Q: What surface of the target does the binder cover?

A: The target is an ArsR family transcriptional regulator from Candidatus Hadarchaeia. The binder's two helices lie across its N-terminal and C-terminal helices, where hydrophobic side chains sit among charged ones. All structures and outcomes here are computed, not measured.

Q: The target sequence is: MDEISMIHEAAKILGIKSTGKRILDLLVRTEKRLTVAEIVAGTKRSERAVKEHLKRLVDLKLVQREISVTERGRLAYRYFRLHSDDFLKAVKREVLRRLHKLKKSRGEN

The starting binder is: QNEDIEDALEIFEEAYETLLQLRKESDEEFEEEVEELLEFLKRLIRIVRTYIEIRRRRRRRRRQ

Backbone model:
Amino acid sequence: MDEISMIHEAAKILGIKSTGKRILDLLVRTEKRLTVAEIVAGTKRSERAVKEHLKRLVDLKLVQREISVTERGRLAYRYFRLHSDDFLKAVKREVLRRLHKLKKSRGEN
Amino acid sequence: QNEDIEDALEIFEEAYETLLQLRKESDEEFEEEVEELLEFLKRLIRIVRTYIEIRRRRRRRRRQ
């Protein structure tokens, strides 16, 4: 789909490389919401690297997560891609954040 | 839907112009960050424009 291709290319420009790129590629191709273990299996990267890059992707608002509570009260996250409109909003927000940071660095309040 | 993408493109283009102005006025200390963001926006704008143009071309043919 053209929207998926756009998301993939935009992610490259955002400097998402290596493990982060593999995670995003996996999530873009699937409609499922994946646990860390499923992402580890699908990307063939270490659990540590997957967790580290997932945290960054969520912080950048490029990937979403939902929390599930098991019957025994344990927490489990499932990760999924943004749809095209939400992804572009996230990219727009990041662009504006960086622009604001630059204006603030120049002494603008 | 289509308007959301075009709205985002407009914002990216405005940000690009703002950064060009900041580059003219900025000290050396900010040049690297400004140039990095300009390069990023230039690529993003091209990709978003290409996506929009591909959708438009599906409906019509160009003369050449």
């Amino acid at each position: 789909m053209d929207e998926i291709s756009m998301i993939h290319e935009a992610a490259k420009i955002l400097g998402i490389k290596s493990t982060g790129k593999r995670i995003l590629d996996l999530l873009v191709r699937t409609e499922k919401r994946l646990t860390v273990a499923e992402i580890v299996a699908g990307t063939k990267r270490s659990e540590r690297a997957v967790k580290e890059h997932l945290k960054r992707l969520v912080d950048l608002k490029l990937v979403q997560r939902e929390i599930s509570v098991t019957e025994r009260g344990r927490l489990a996250y499932r990760y999924f891609r943004l749809h095209s409109d939400d992804f572009l909003k996230a990219v727009k927000r990041e662009v504006l954040r960086r622009l604001h940071k630059l204006k603030k660095s120049r002494g603008e309040n | 839907q289509n308007e959301d993408i075009e709205d985002a493109l407009e914002i990216f283009e405005e940000a690009y112009e703002t950064l060009l102005q900041l580059r003219k006025e900025s000290d050396e200390e900010f040049e690297e960050e400004v140039e990095e963001l300009l390069e990023f926006l230039k690529r993003l704008i091209r990709i978003v424009r290409t996506y929009i143009e591909i959708r438009r071309r599906r409906r019509r043919r160009r003369r050449q």

Describe the change in predicted affinity resulting from the first round's binder mutations, L19Y and V34I.

A: Leu19, in the first helix, rests on target Leu99, and Val34, in the second, on target Leu102. Predicted affinity falls, and no reliable bound arrangement emerges. Both replacements are larger and may crowd these leucines, though either could be responsible. The start remains the working design.

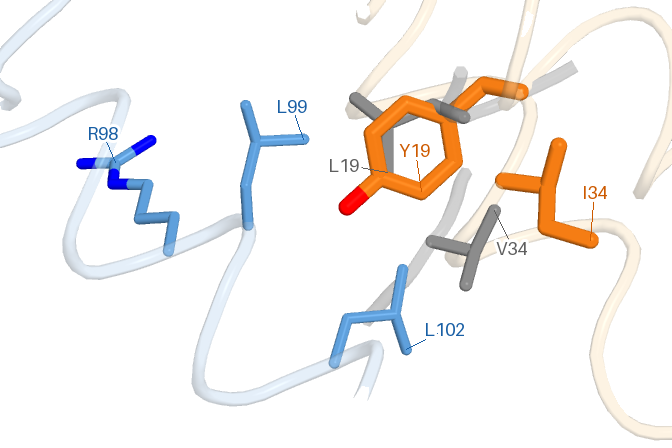
L19Y and V34I near target Arg98, Leu99 and Leu102, with old side chains gray, new ones orange and target residues blue. These views use one predicted model apiece and draw its polar contacts as dashes; the text follows the consensus of the predictions, so the two can differ.

Q: How would you describe the impact of I11M and F30Y on binding?

A: Ile11, in the first helix, touches target Lys92 and Leu96; Phe30, in the second, meets target Ser105 and Arg106. The impact is negligible, most likely. Met11 adds target Val95, while Tyr30 trades Arg106 for Leu102. Gains and losses elsewhere may cancel, and neither mutation is kept.

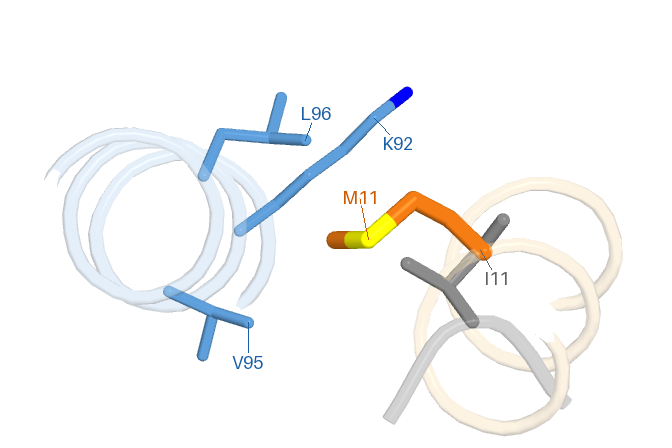
I11M with target Lys92, Val95 and Leu96.

Q: What do E29N and I54S do to binding?

A: Both are in the second helix, where Glu29 has no lasting target contact and Ile54 grazes target Asp2. The pair strengthens predicted binding and enters the working design. Ser54 hydrogen-bonds to the backbone of target Met1, which binder Ile47 now touches too. A small hydroxyl plausibly suits this exposed chain end, although Asn29, still out of contact, may contribute indirectly.

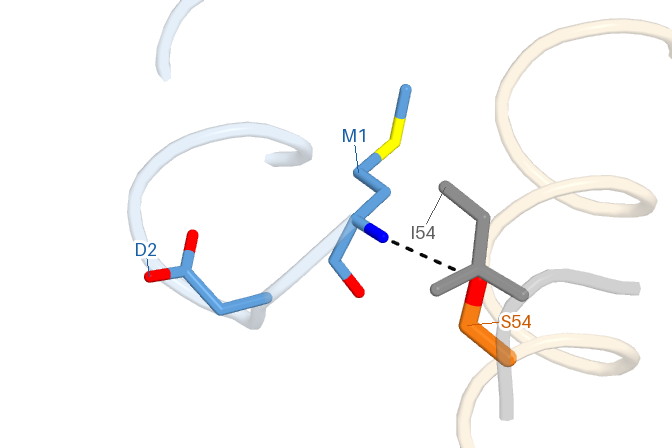
I54S with target Met1 and Asp2.

Q: How does predicted affinity change with F12K and L37I?

A: Phe12, in the first helix, nestles against target Val91, Lys92 and Val95; Leu37, in the second, lies along target Arg98. Predicted affinity falls, so both are dropped. Ile37 keeps Arg98 and adds target Leu102, but Lys12 finds no stable partner. Replacing a ring with a positive charge beside two valines and a lysine is the likelier cause.

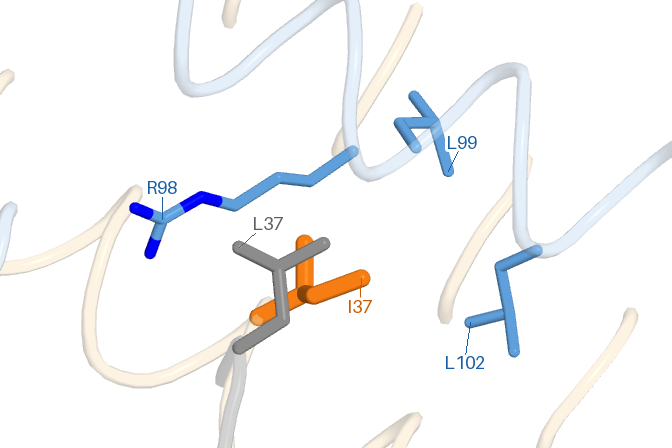
L37I with target Arg98, Leu99 and Leu102.

Q: What is the impact of A15F and S26Y?

A: Ala15, in the first helix, brushes target Val95 and Leu99, and Ser26, in the connecting loop, brushes target Arg106. The predicted impact is strongly negative, with no dependable placement of the binder. There may be no room for a ring at 15, or the loop may not accommodate tyrosine. Both are discarded.

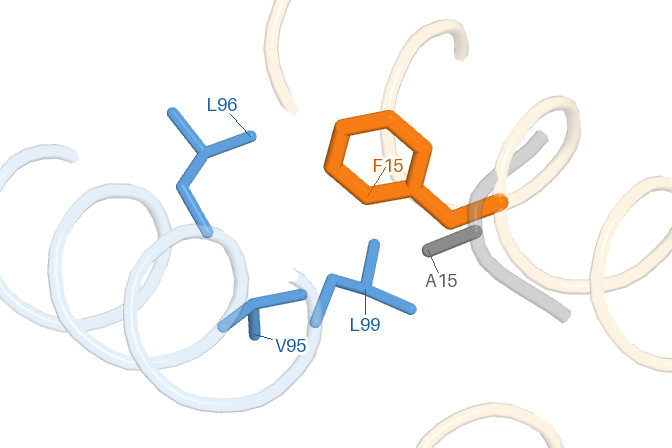
A15F with target Val95, Leu96 and Leu99.

Q: What do F40V and L41Y do to binding?

A: In the second helix, Phe40 spans target Ile13, Leu14 and Val95, and Leu41 also touches Val95. The mutations weaken predicted binding and are set aside. Tyr41 holds on to Val95 and hydrogen-bonds to its backbone, but Val40 hardly reaches Ile13. Valine may be too short to cover this hydrophobic patch, or the tyrosine may fit awkwardly.

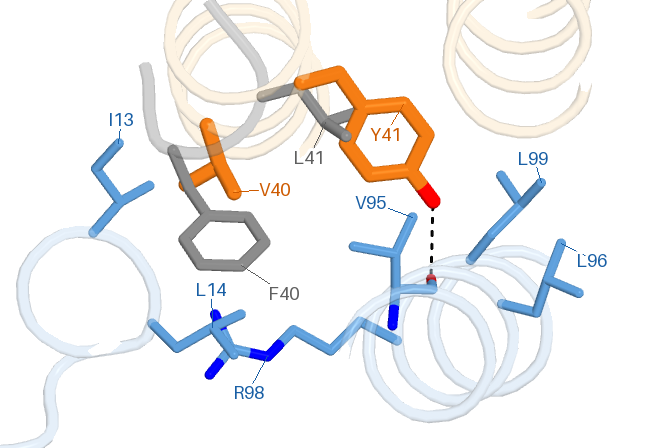
F40V and L41Y with target Ile13, Leu14, Val95, Leu96, Arg98 and Leu99.

Q: Describe the change in predicted affinity from D4N and I11T.

A: In the first helix, Asp4 touches target Lys89 and sits near the like charge of target Asp85, while Ile11 lies on target Lys92 and Leu96. Predicted affinity rises, and both are carried forward. Asn4 settles against Asp85, and Thr11 keeps the same partners. Relief of charge repulsion is the natural reading, though threonine's share is unknown.

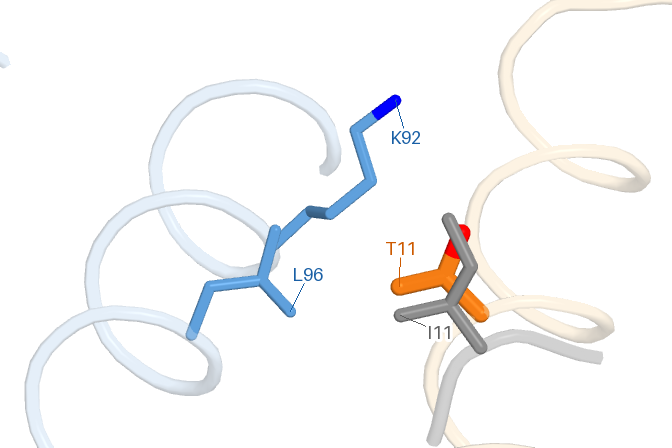
I11T with target Lys92 and Leu96.

Q: How would you describe the impact of F12H and L44N?

A: Phe12 covers target Val91, Lys92 and Val95, and Leu44, in the second helix, meets the same Val91. The impact is very negative, most likely, and no convincing complex forms. Both mutations bring polar groups to a hydrophobic center, where shedding water is probably costly. The working design stands.

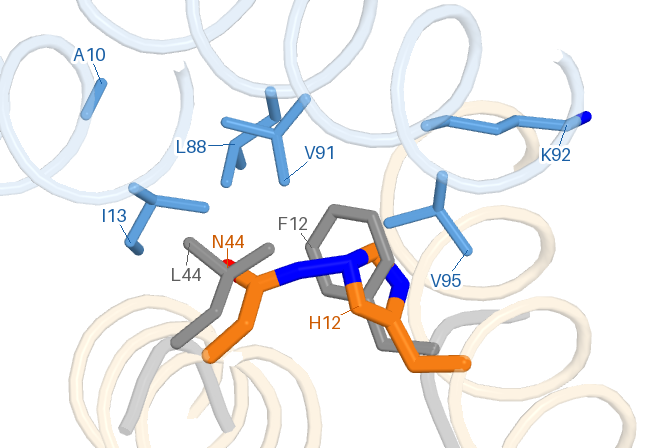
F12H and L44N with target Ala10, Ile13, Leu88, Val91, Lys92 and Val95.

Q: What do L37F and Y51F do to binding?

A: Leu37 lies along target Arg98; Tyr51, farther down the second helix, touches target Met1, Asp2, Glu3, Met6 and Ser84. They strengthen predicted binding, and both are kept. Phe37 extends to target Leu99 while retaining Arg98, and Phe51 keeps all of tyrosine's partners. The broader surface at 37 may help, and the hydroxyl at 51 seems dispensable.

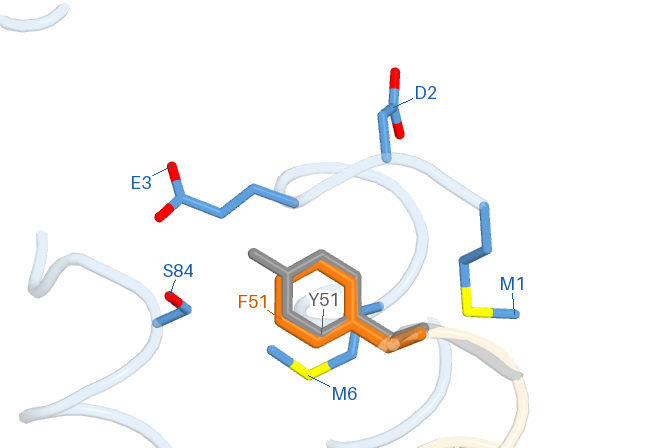
Y51F with target Met1, Asp2, Glu3, Met6 and Ser84.

Q: What happens to predicted affinity with N4Q and T18I?

A: Asn4 sits against target Asp85, and Thr18, later in the first helix, against target Leu99. Predicted affinity falls, so neither stays. Gln4 only skims Asp85 and target Lys89, while Ile18 gains no new partner. The longer amide may fit less snugly, suggesting that neutrality alone is not enough at 4.

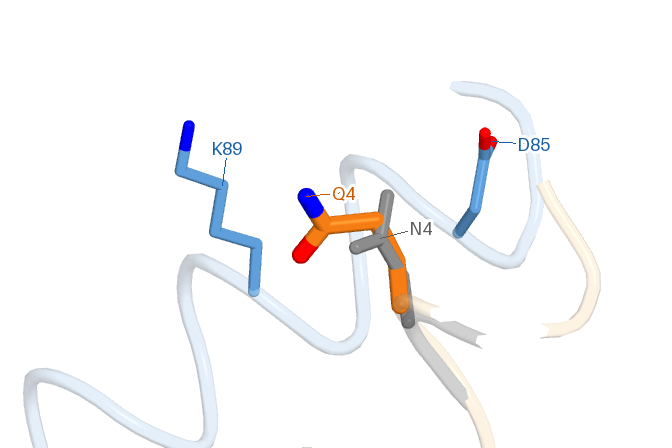
N4Q with target Asp85 and Lys89.

Q: And the impact of D27K and E33M?

A: Asp27, in the loop, makes no persistent target contact; Glu33, in the second helix, leans on target Leu102. The impact is negligible, most likely. Lys27 remains unengaged, and Met33 touches the same leucine, perhaps offering little beyond glutamate's own hydrocarbon stretch. Other contacts come and go, and the working design is unchanged.

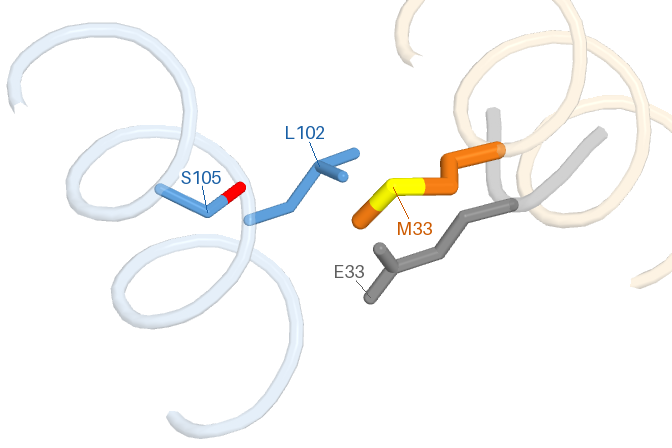
E33M with target Leu102 and Ser105.

Q: What do L22M and F40L do to binding?

A: Leu22, late in the first helix, just reaches target Lys103 and Arg106, while Phe40 spans target Ile13, Leu14 and Val95. The pair strengthens predicted binding and joins the working design. Met22 lies against target Leu102 and Lys103. Leu40 retains only Ile13, but binder Phe37 picks up Val95 and binder Leu44 picks up Ile13. Methionine's flexible reach may help, and leucine may let its neighbors settle while filling more space than valine.

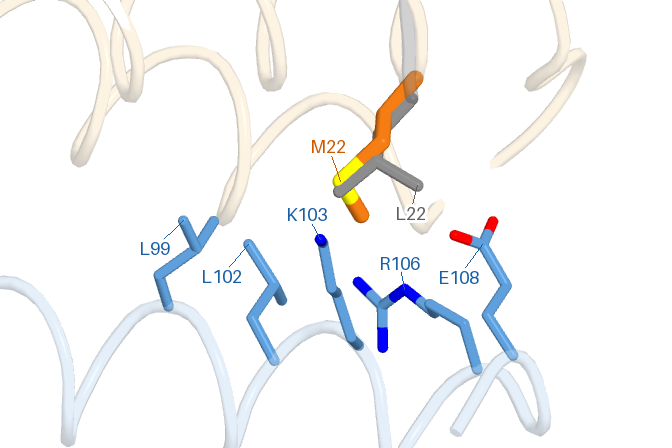
L22M with target Leu99, Leu102, Lys103, Arg106 and Glu108.

Q: Describe the change in predicted affinity from F12Y and F37I.

A: Phe12 rests on target Val91, Lys92 and Val95, and Phe37 on target Val95, Arg98 and Leu99. Predicted affinity falls sharply, and both are rejected. Tyr12 keeps its partners and adds hydrogen bonds to the backbone of target Leu88 and Lys92. Ile37 swaps its partners for target Leu102. Burying a hydroxyl may cost more than those bonds repay, and the lost packing at 37 may add to it.

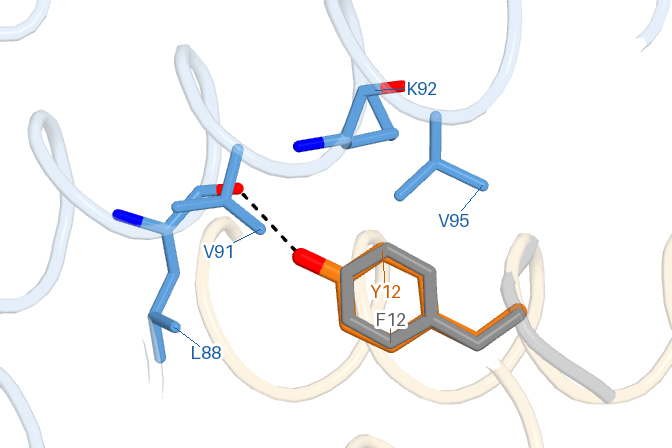
F12Y with target Leu88, Val91, Lys92 and Val95.

Q: How would you describe the impact of F37R and L44Y?

A: Phe37 covers target Val95, Arg98 and Leu99; Leu44 fits among target Ala10, Ile13 and Val91. The impact is negative, most likely, so neither is adopted. Arg37 touches Arg98, bringing like charges together. Tyr44 reaches target Leu14, Phe87 and Val91 and hydrogen-bonds to the backbone of target Leu60. The binder's first helix loses contacts with target Asp85 and Leu88, suggesting that the bulky tyrosine shifts the whole binder.

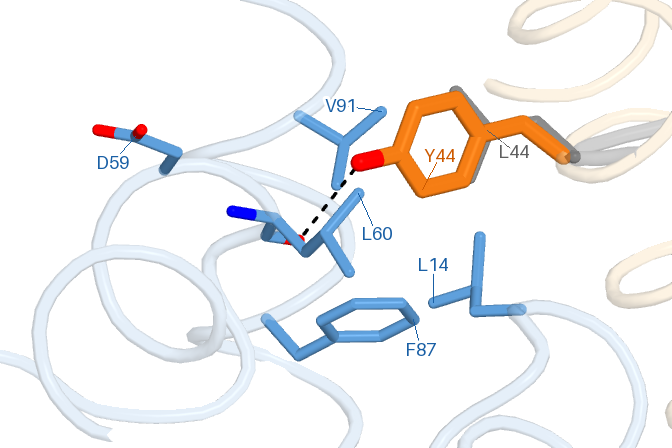
L44Y with target Leu14, Asp59, Leu60, Phe87 and Val91, the old binder laid onto the new pose.

Q: What do N2S and F30Y do to binding?

A: Asn2, at the start of the first helix, grazes target Asp85, and Phe30 touches target Arg106. They do nothing notable; predicted binding holds steady, and neither is retained. Ser2 still grazes Asp85. Tyr30 loses regular contact, but binder Glu31 forms a salt bridge with Arg106, which may compensate.

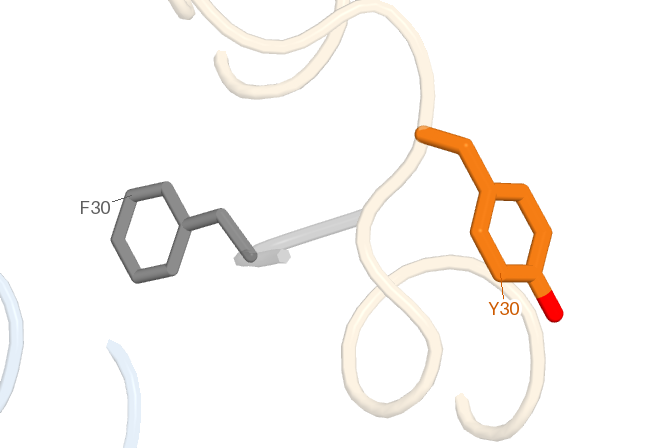
F30Y, with the old binder laid onto the new pose and no target residue close enough to be drawn.

Q: How does predicted affinity change when F30Y is paired with F37R?

A: Phe30 again begins on target Arg106, and Phe37 on target Val95, Arg98 and Leu99. Predicted affinity holds steady, leaving the working design as it is. Tyr30 disengages, while Arg37 hydrogen-bonds to the backbone of Arg98 and lies on target Leu102. Arginine can apparently substitute for the ring, which points toward L44Y as the cause of the earlier decline with F37R.

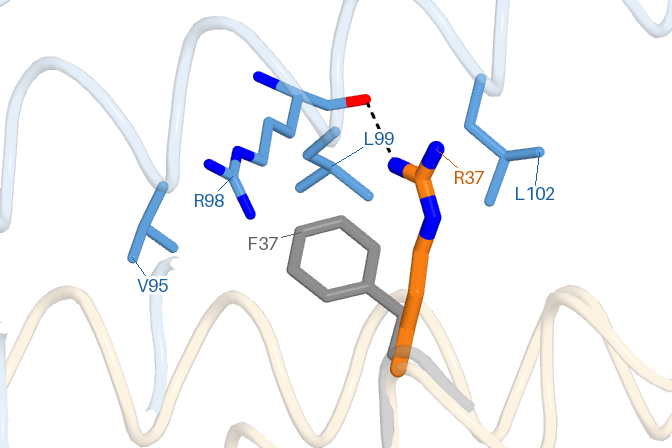
F37R with target Val95, Arg98, Leu99 and Leu102.

Q: Which design is best overall?

A: The working design carrying D4N, I11T, L22M, E29N, L37F, F40L, Y51F and I54S. Its predicted binding is far better than the start's, with a confidently modelled interface.

Its sequence is: QNENIEDALETFEEAYETLLQMRKESDENFEEEVEEFLELLKRLIRIVRTFIESRRRRRRRRRQ

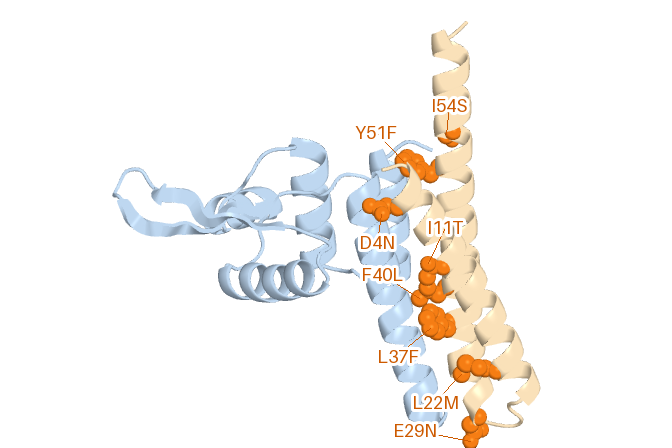
The whole final complex, with the target pale blue, the binder pale orange and side chains that differ from the start as orange spheres.

Q: What does this target want from a binder?

A: The predictions favor a hydrophobic center with polar edges, though mutations came in pairs, so individual preferences are inferences. Binder Phe12 and Leu44 appear to carry the center, meeting at target Val91. Toward the target's C-terminus, the favored arrangement has Leu19 on target Leu99, flexible Met22 on target Leu102 and Lys103, and Phe37 across target Val95, Arg98 and Leu99, with arginine tolerated at 37. Along the target's N-terminal helix, it has medium-sized Leu40 on target Ile13, with Ile47 and Phe51 on target Met6.

At the edges, the predictions favor a short, neutral amide at 4 to hydrogen-bond with target Asp85, serine at 54 for the backbone of target Met1, and Asp7 in a salt bridge with target Lys92. Binder positions 2, 27, 30 and 33 seem forgiving.

They disfavor polar or charged groups at 12, asparagine or tyrosine at 44, valine at 40, an acid beside target Asp85 and, more tentatively, large rings at 15 or 19. An added hydrogen bond does not ensure better predicted binding if the surrounding fit suffers.